Editing a minibinder against DNA-deoxyinosine glycosylase

The target is DNA-deoxyinosine glycosylase from Bacteroidales.

Target sequence: MASVHKQSFPPIEDGHLEILILGSLPGDESIRRGQYYAHPRNRFWPLMAKLLGKPLPDDYAERTEMLLSAHIGLWDVAHSAIRKGSADIQICDEEPNDIRSLIERNPRLHTIAFNGKKAEAMFRKHFPEILAIRCLLMPSTSPANAGKTLDLLVKDWNRIFSL

Starting binder: MRPRFSEEEARVLAREIMEFLPPEVAEEVRREGSPRDQLEEALEMLPEDILYEIYRAYERGLSFEEFLRVMRRILERLR

Folding the sequences together gives this model.
């Protein structure tokens, strides 16, 4: 498969985060649109709306405001990487985002949730010394995680709100 | 609440998808320890539009055999 150099987006954050959700690197539709989890059938946004007990907004700015109002931020672990397709398994040569600085800018941040095991592995590789924040591995919202229905995802992901 | 696919069902699905992958990619999928992890990894190797077509299919509530037939039909588009 052909190798493609890819870059992630700036974080969604406002200095008041309590929860940070980290992916590994954006998918193809997200890169094309410059929006997190942009594919219309991606489960991430329906999942967030259900967790927060809100109707899913159609507009992307309203979706990001929904998260920020709940003190939830978004980023990816990789700033840049080479991907041999659209899948996380094919990511190599990654350079991480400055997540340490993001944590410092958000003094109320107490939980990091990894959207899938590749995000967690990448975070542990690049930030092994970050031990004071609760880290939770969440089942991937990708449709490749075919064994998890939306309701099962909701059950697992609700743990991000429990201290 | 139980997973959507049994371990044996996941094994069958992963093997079916691997028939459409290059041999070196399929070998990488096989290195995953569990059939459910192999299924997830195999699906991740597919083009995004094909992955979402398969996703739409399994949300239809088909029997396992019906889903398998639909998935094969979708995968044939890669040829």
């Amino acid at each position: 498969m052909a190798s493609v150099h890819k870059q992630s987006f700036p974080p969604i954050e406002d200095g008041h985060l309590e929860i940070l959700i980290l992916g590994s690197l954006p998918g193809d539709e997200s890169i094309r649109r410059g929006q997190y989890y942009a594919h219309p059938r991606n489960r991430f946004w329906p999942l967030m709306a259900k967790l927060l007990g809100k109707p899913l907004p159609d507009d992307y700015a309203e979706r990001t405001e929904m998260l920020l109002s709940a003190h939830i931020g978004l980023w990816d672990v990789a700033h840049s990487a080479i991907r041999k397709g659209s899948a996380d398994i094919q990511i190599c040569d990654e350079e991480p985002n400055d997540i340490r600085s993001l944590i410092e800018r958000n003094p109320r941040l107490h939980t990091i949730a990894f959207n899938g095991k590749k995000a967690e592995a990448m975070f542990r590789k690049h930030f092994p010394e970050i031990l004071a924040i609760r880290c939770l591995l969440m089942p991937s919202t990708s449709p490749a995680n075919a064994g998890k229905t939306l309701d099962l995802l909701v059950k697992d992901w609700n743990r991000i709100f429990s201290l | 609440m139980r997973p959507r696919f049994s371990e044996e069902e996941a094994r069958v699905l992963a093997r079916e998808i691997m028939e459409f992958l290059p041999p070196e990619v399929a070998e990488e999928v096989r290195r995953e320890g569990s059939p459910r992890d192999q299924l997830e990894e195999a699906l991740e190797m597919l083009p995004e539009d094909i992955l979402y077509e398969i996703y739409r299919a399994y949300e239809r509530g088909l029997s396992f055999e019906e889903f398998l037939r639909v998935m094969r039909r979708i995968l044939e588009r890669l040829r």

All structures and binding effects here are computed predictions that only experiments could confirm.

Step 1. What does E44D + Y58N do to the starting binder, our first incumbent?

Prediction: It binds about as well, so the incumbent stays. In binder helix 3, D44 trades packing against target A144 for a salt bridge to target K118. In helix 4, N58 loses the tyrosine's hydrogen bond to the target's P143 backbone and only grazes A146. Gains and losses may cancel.

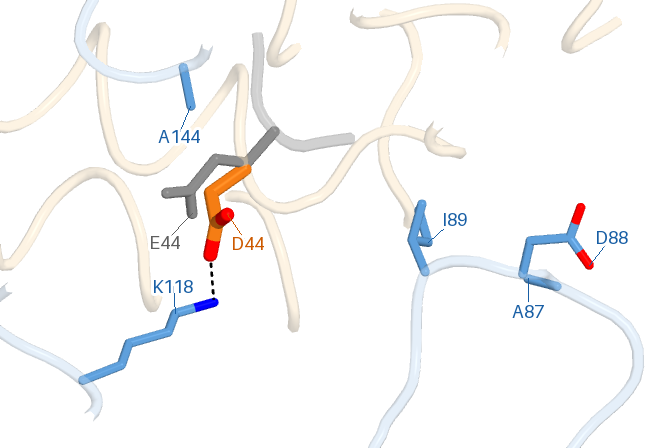
E44D near target K118 and A144, with the old side chain gray, the new one orange and target residues blue. In every panel, a dashed line is a polar contact in that particular model; the text goes by what most predictions agree on, which may be fewer bonds.

Step 2. How does R2P + R56E fare?

Prediction: The pair binds better and becomes the incumbent. Binder R56, in helix 4, holds a positive charge beside target R41. Glutamate keeps the packing without the repulsion, a likely benefit. The proline, which gives up a faint loop contact with target L152, may also contribute.

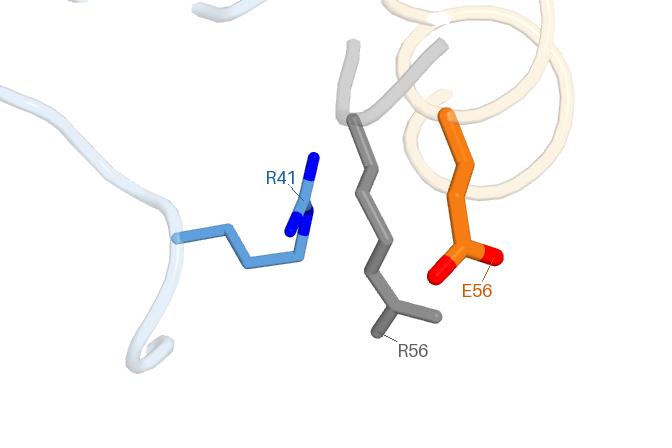
R56E beside target R41.

Step 3. What happens with E44R?

Prediction: The design binds far worse. In the incumbent, E44 hydrogen-bonds to target S142 and rests against A144, whereas the variant has no reliable placement. A longer, positive side chain may be unwelcome near target K118.

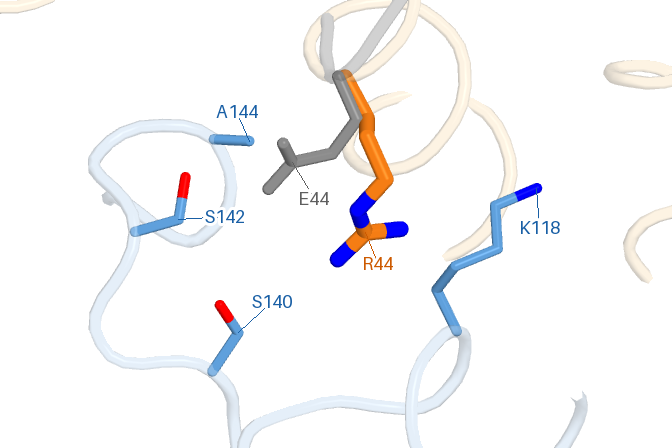
E44R among target K118, S140, S142 and A144.

Step 4. What about E44Y + L78Y?

Prediction: This variant binds far worse, with no dependable bound structure. Binder L78, in helix 5, makes no lasting target contact, so suspicion falls on the bulky ring replacing E44 beside target S142 and A144. An effect of Y78 on the fold remains possible.

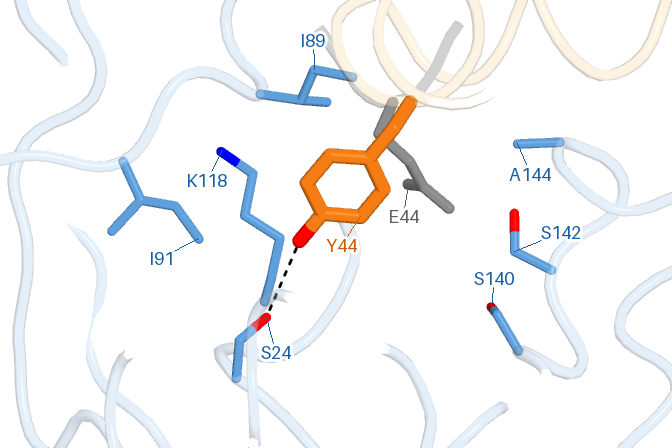
E44Y near target I89, K118, S142 and A144.

Step 5. How does Y52S compare with the incumbent?

Prediction: It binds far worse, and its position on the target is uncertain. From helix 4, binder Y52 lies against target H39, R41 and P143 and hydrogen-bonds to N42. Serine keeps a hydroxyl but probably cannot span that patch.

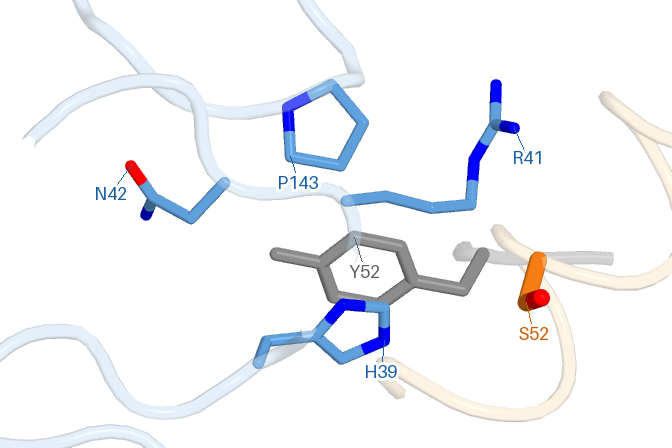
Y52S with target H39, R41, N42 and P143.

Step 6. What follows from L43I?

Prediction: The variant binds far worse and finds no convincing fit. Binder L43, in helix 3, sits against target A144. Isoleucine is similarly hydrophobic but branches nearer the backbone, which may disturb this packing or the helix itself.

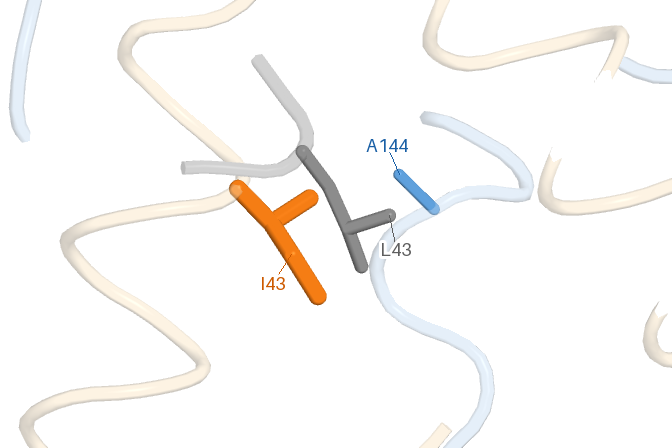
L43I beside target A144.

Step 7. What is the effect of E44R + E56M?

Prediction: The pair binds worse. Binder R44 leaves target S142 and A144 to lie against the like-charged K118. Binder M56 still touches target R41 but offers no opposite charge. The contacts do not explain why the loss is milder than with E44R alone.

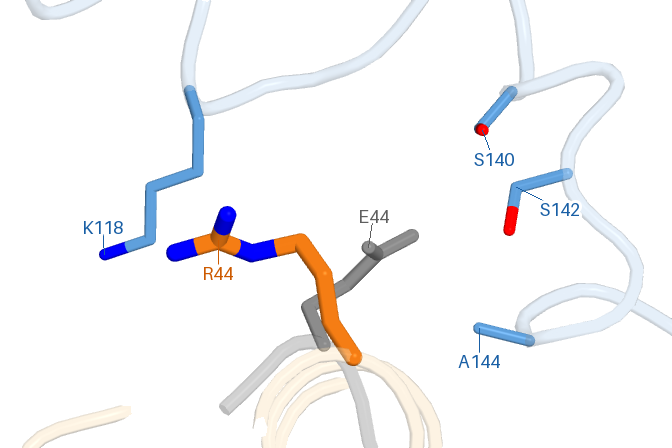
E44R with target K118, S142 and A144.

Step 8. Where does E32Q + E56S stand?

Prediction: It binds worse than the incumbent. The binder's loop residue 32 loses its salt bridge to target K117, and the short S56 scarcely reaches target R41. Each edit removes an acid facing a basic residue, so either could be responsible.

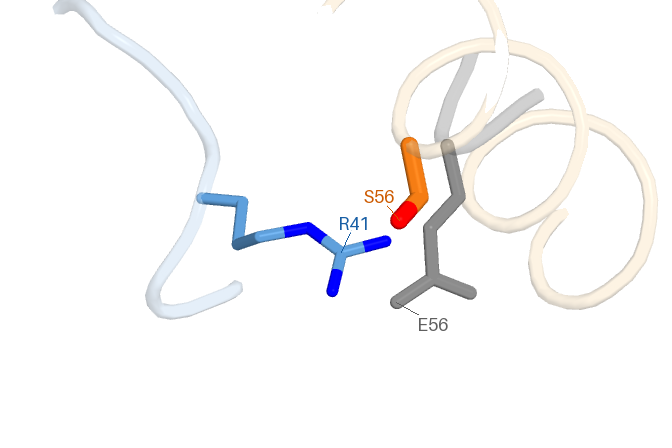
E56S beside target R41.

Step 9. What does Y58L do?

Prediction: This design binds better and takes over as incumbent. Leucine only brushes target A146, where tyrosine packs against it, but binder R4 regains a hydrogen bond to the A146 backbone and binder M1 meets target D151. The smaller side chain may let the N-terminal loop settle against the target.

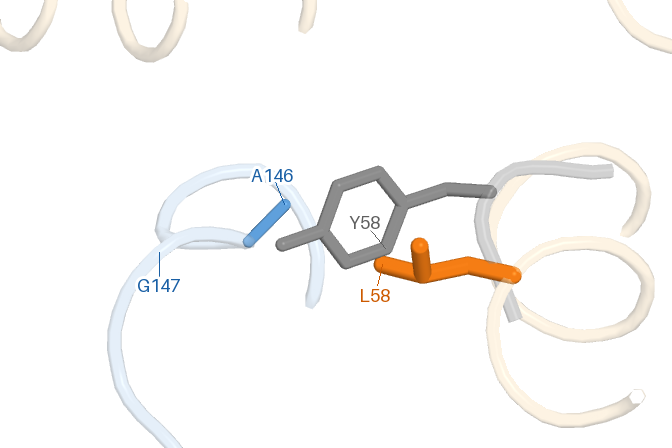
Y58L near target A146 and G147.

Step 10. How does the incumbent respond to E40D + L43E?

Prediction: It binds far worse, with no trustworthy docking. In binder helix 3, E40 covers target A144 and N145, and L43 also meets A144. Shortening the first may cost reach, while charging the second may spoil a nonpolar contact. The two effects cannot be separated here.

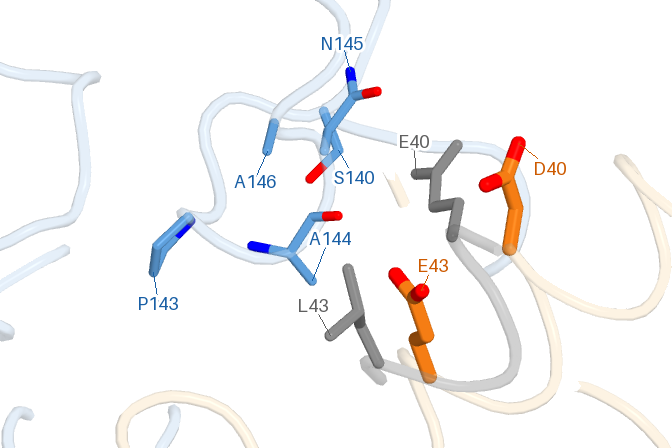
E40D + L43E near target P143, A144 and N145.

Step 11. What comes of L43I + M45Q?

Prediction: The combination binds far worse and cannot be placed reliably. Binder L43 and M45, both in helix 3, offer nonpolar surfaces to target A144 and A87 respectively. Given step 6, L43I could account for the loss, leaving the glutamine's effect unknown.

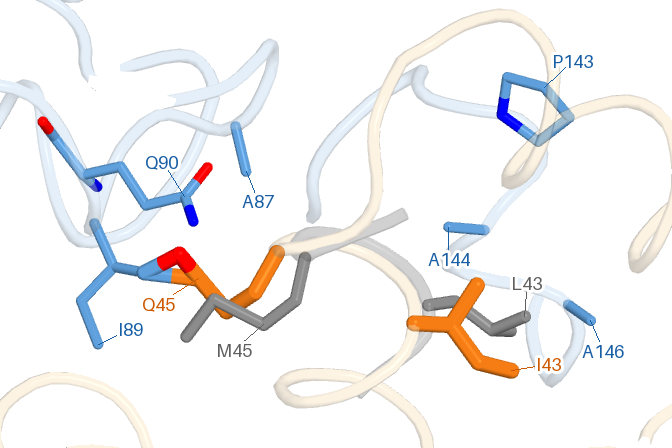
L43I + M45Q with target A87, I89, Q90 and A144.

Step 12. How does L58M fare?

Prediction: With methionine the design binds worse, so leucine stays. Binder M58 packs more fully against target A146 than L58 does, so the contacts alone do not explain the result. Closer contact need not mean better predicted binding.

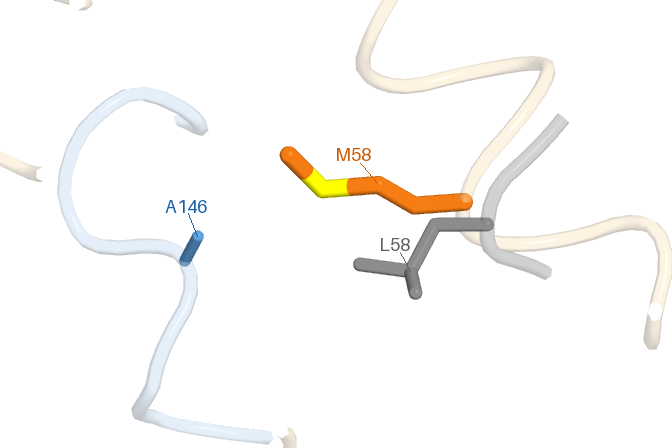
L58M beside target A146.

Step 13. What happens with R4E + E59Q?

Prediction: The variant binds far worse. Binder E4 removes a repulsion with target R43 but loses the loop's hydrogen bonds to the backbone of target A146 and G147, and binder M1 leaves target D151 and L152. In helix 4, Q59 gives up the salt bridge to target R41. Losses at either site could matter.

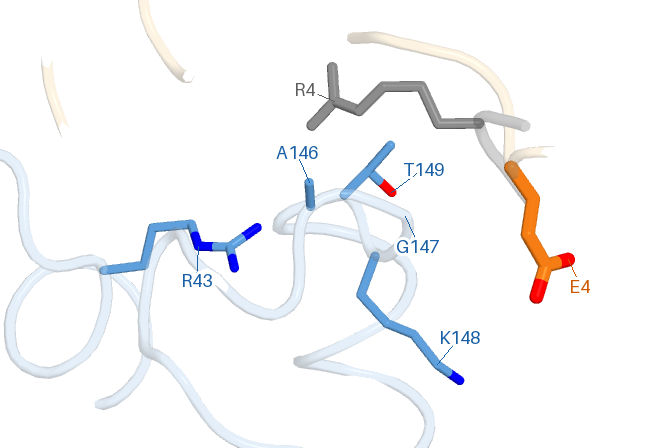
R4E near target R43, A146 and G147.

Step 14. What about M1Y + F5S?

Prediction: This pair binds far worse, leaving the bound arrangement unresolved. In the incumbent's N-terminal loop, M1 touches target D151, L152 and K155, while F5 covers target A146. Losing the phenyl ring, enlarging the first residue, or both may unseat the loop.

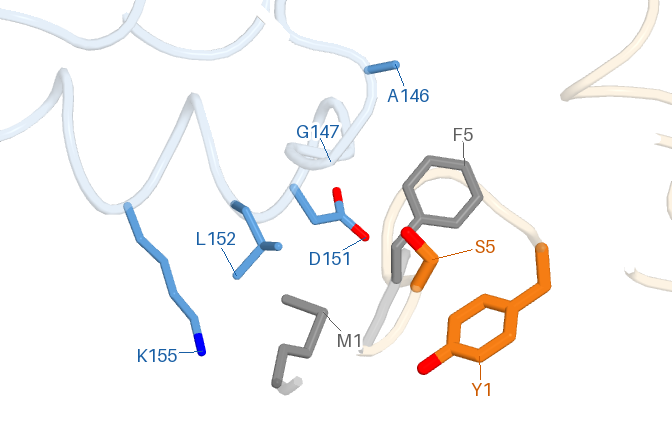
M1Y + F5S laid onto the earlier design's pose, near target A146, D151, L152 and K155.

Step 15. What is the effect of P3E?

Prediction: The design binds better and becomes the incumbent. Binder P3 only skims target G147 and L152, whereas glutamate lies against target K148 and forms a salt bridge with it. The new charge pair plausibly gives the loop another anchor.

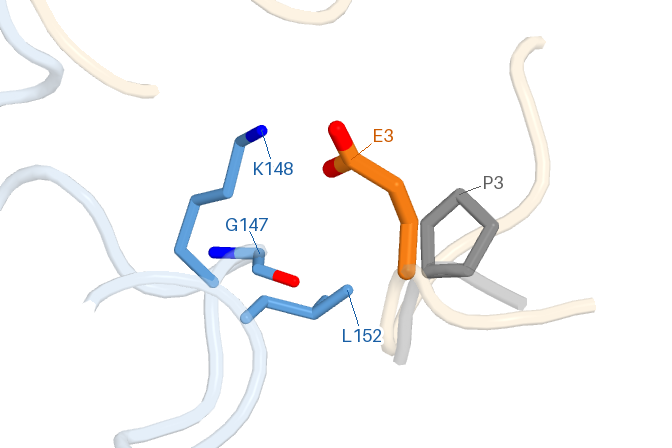
P3E with target G147, K148 and L152.

Step 16. How does E44W compare?

Prediction: It binds far worse, and no credible complex emerges. Binder E44 fits against target A144, where tryptophan is probably too large. That reading agrees with the arginine and tyrosine variants and with the apparent tolerance of aspartate.

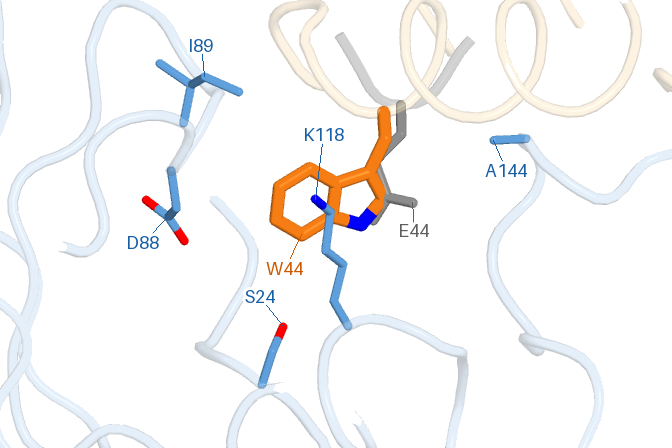
E44W among target D88, I89, K118 and A144.

Step 17. What does E32D do?

Prediction: Binding is essentially unchanged, and the incumbent keeps E32. The shorter acid loses the loop's salt bridge to target K117 at no evident cost. That bridge may be dispensable, which hints that E56S matters more in step 8.

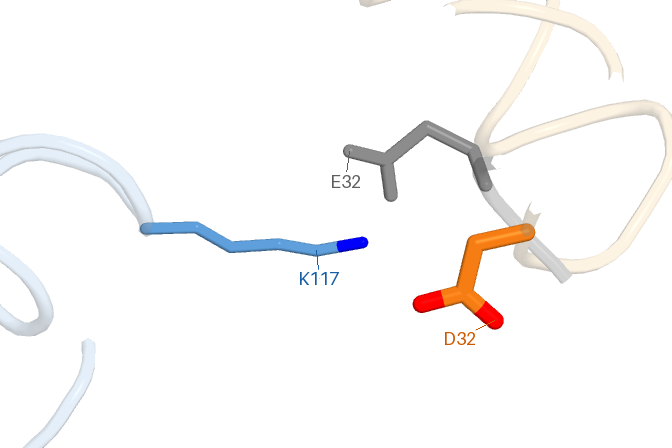
E32D near target K117.

The best design overall carries R2P + P3E + R56E + Y58L and is predicted to bind far better than the start.

Final binder: MPERFSEEEARVLAREIMEFLPPEVAEEVRREGSPRDQLEEALEMLPEDILYEIYEALERGLSFEEFLRVMRRILERLR

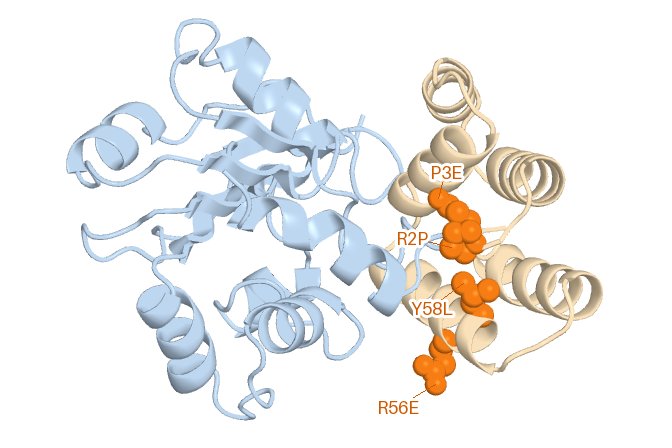
The final complex, with the target pale blue, the binder pale orange and side chains that differ from the start as orange spheres.

The predictions favor a close fit around the target's loop from P143 to G147. Binder E40, L43, E44 and L51 surround target A144, while binder F5 and L58 cover A146. Single edits argue for leucine at binder positions 43 and 58, and for tyrosine at 52, whose ring spans target H39, R41 and P143.

They also favor acids facing the target's basic residues: binder E3 with target K148 and, on the evidence of paired edits, binder E56 and E59 with target R41. Binder M1, R4 and F5 seem worth keeping, though none is tested alone. The changes to avoid are bulky or positive side chains at binder position 44, isoleucine and probably charge at 43, serine at 52, and methionine or tyrosine in place of L58.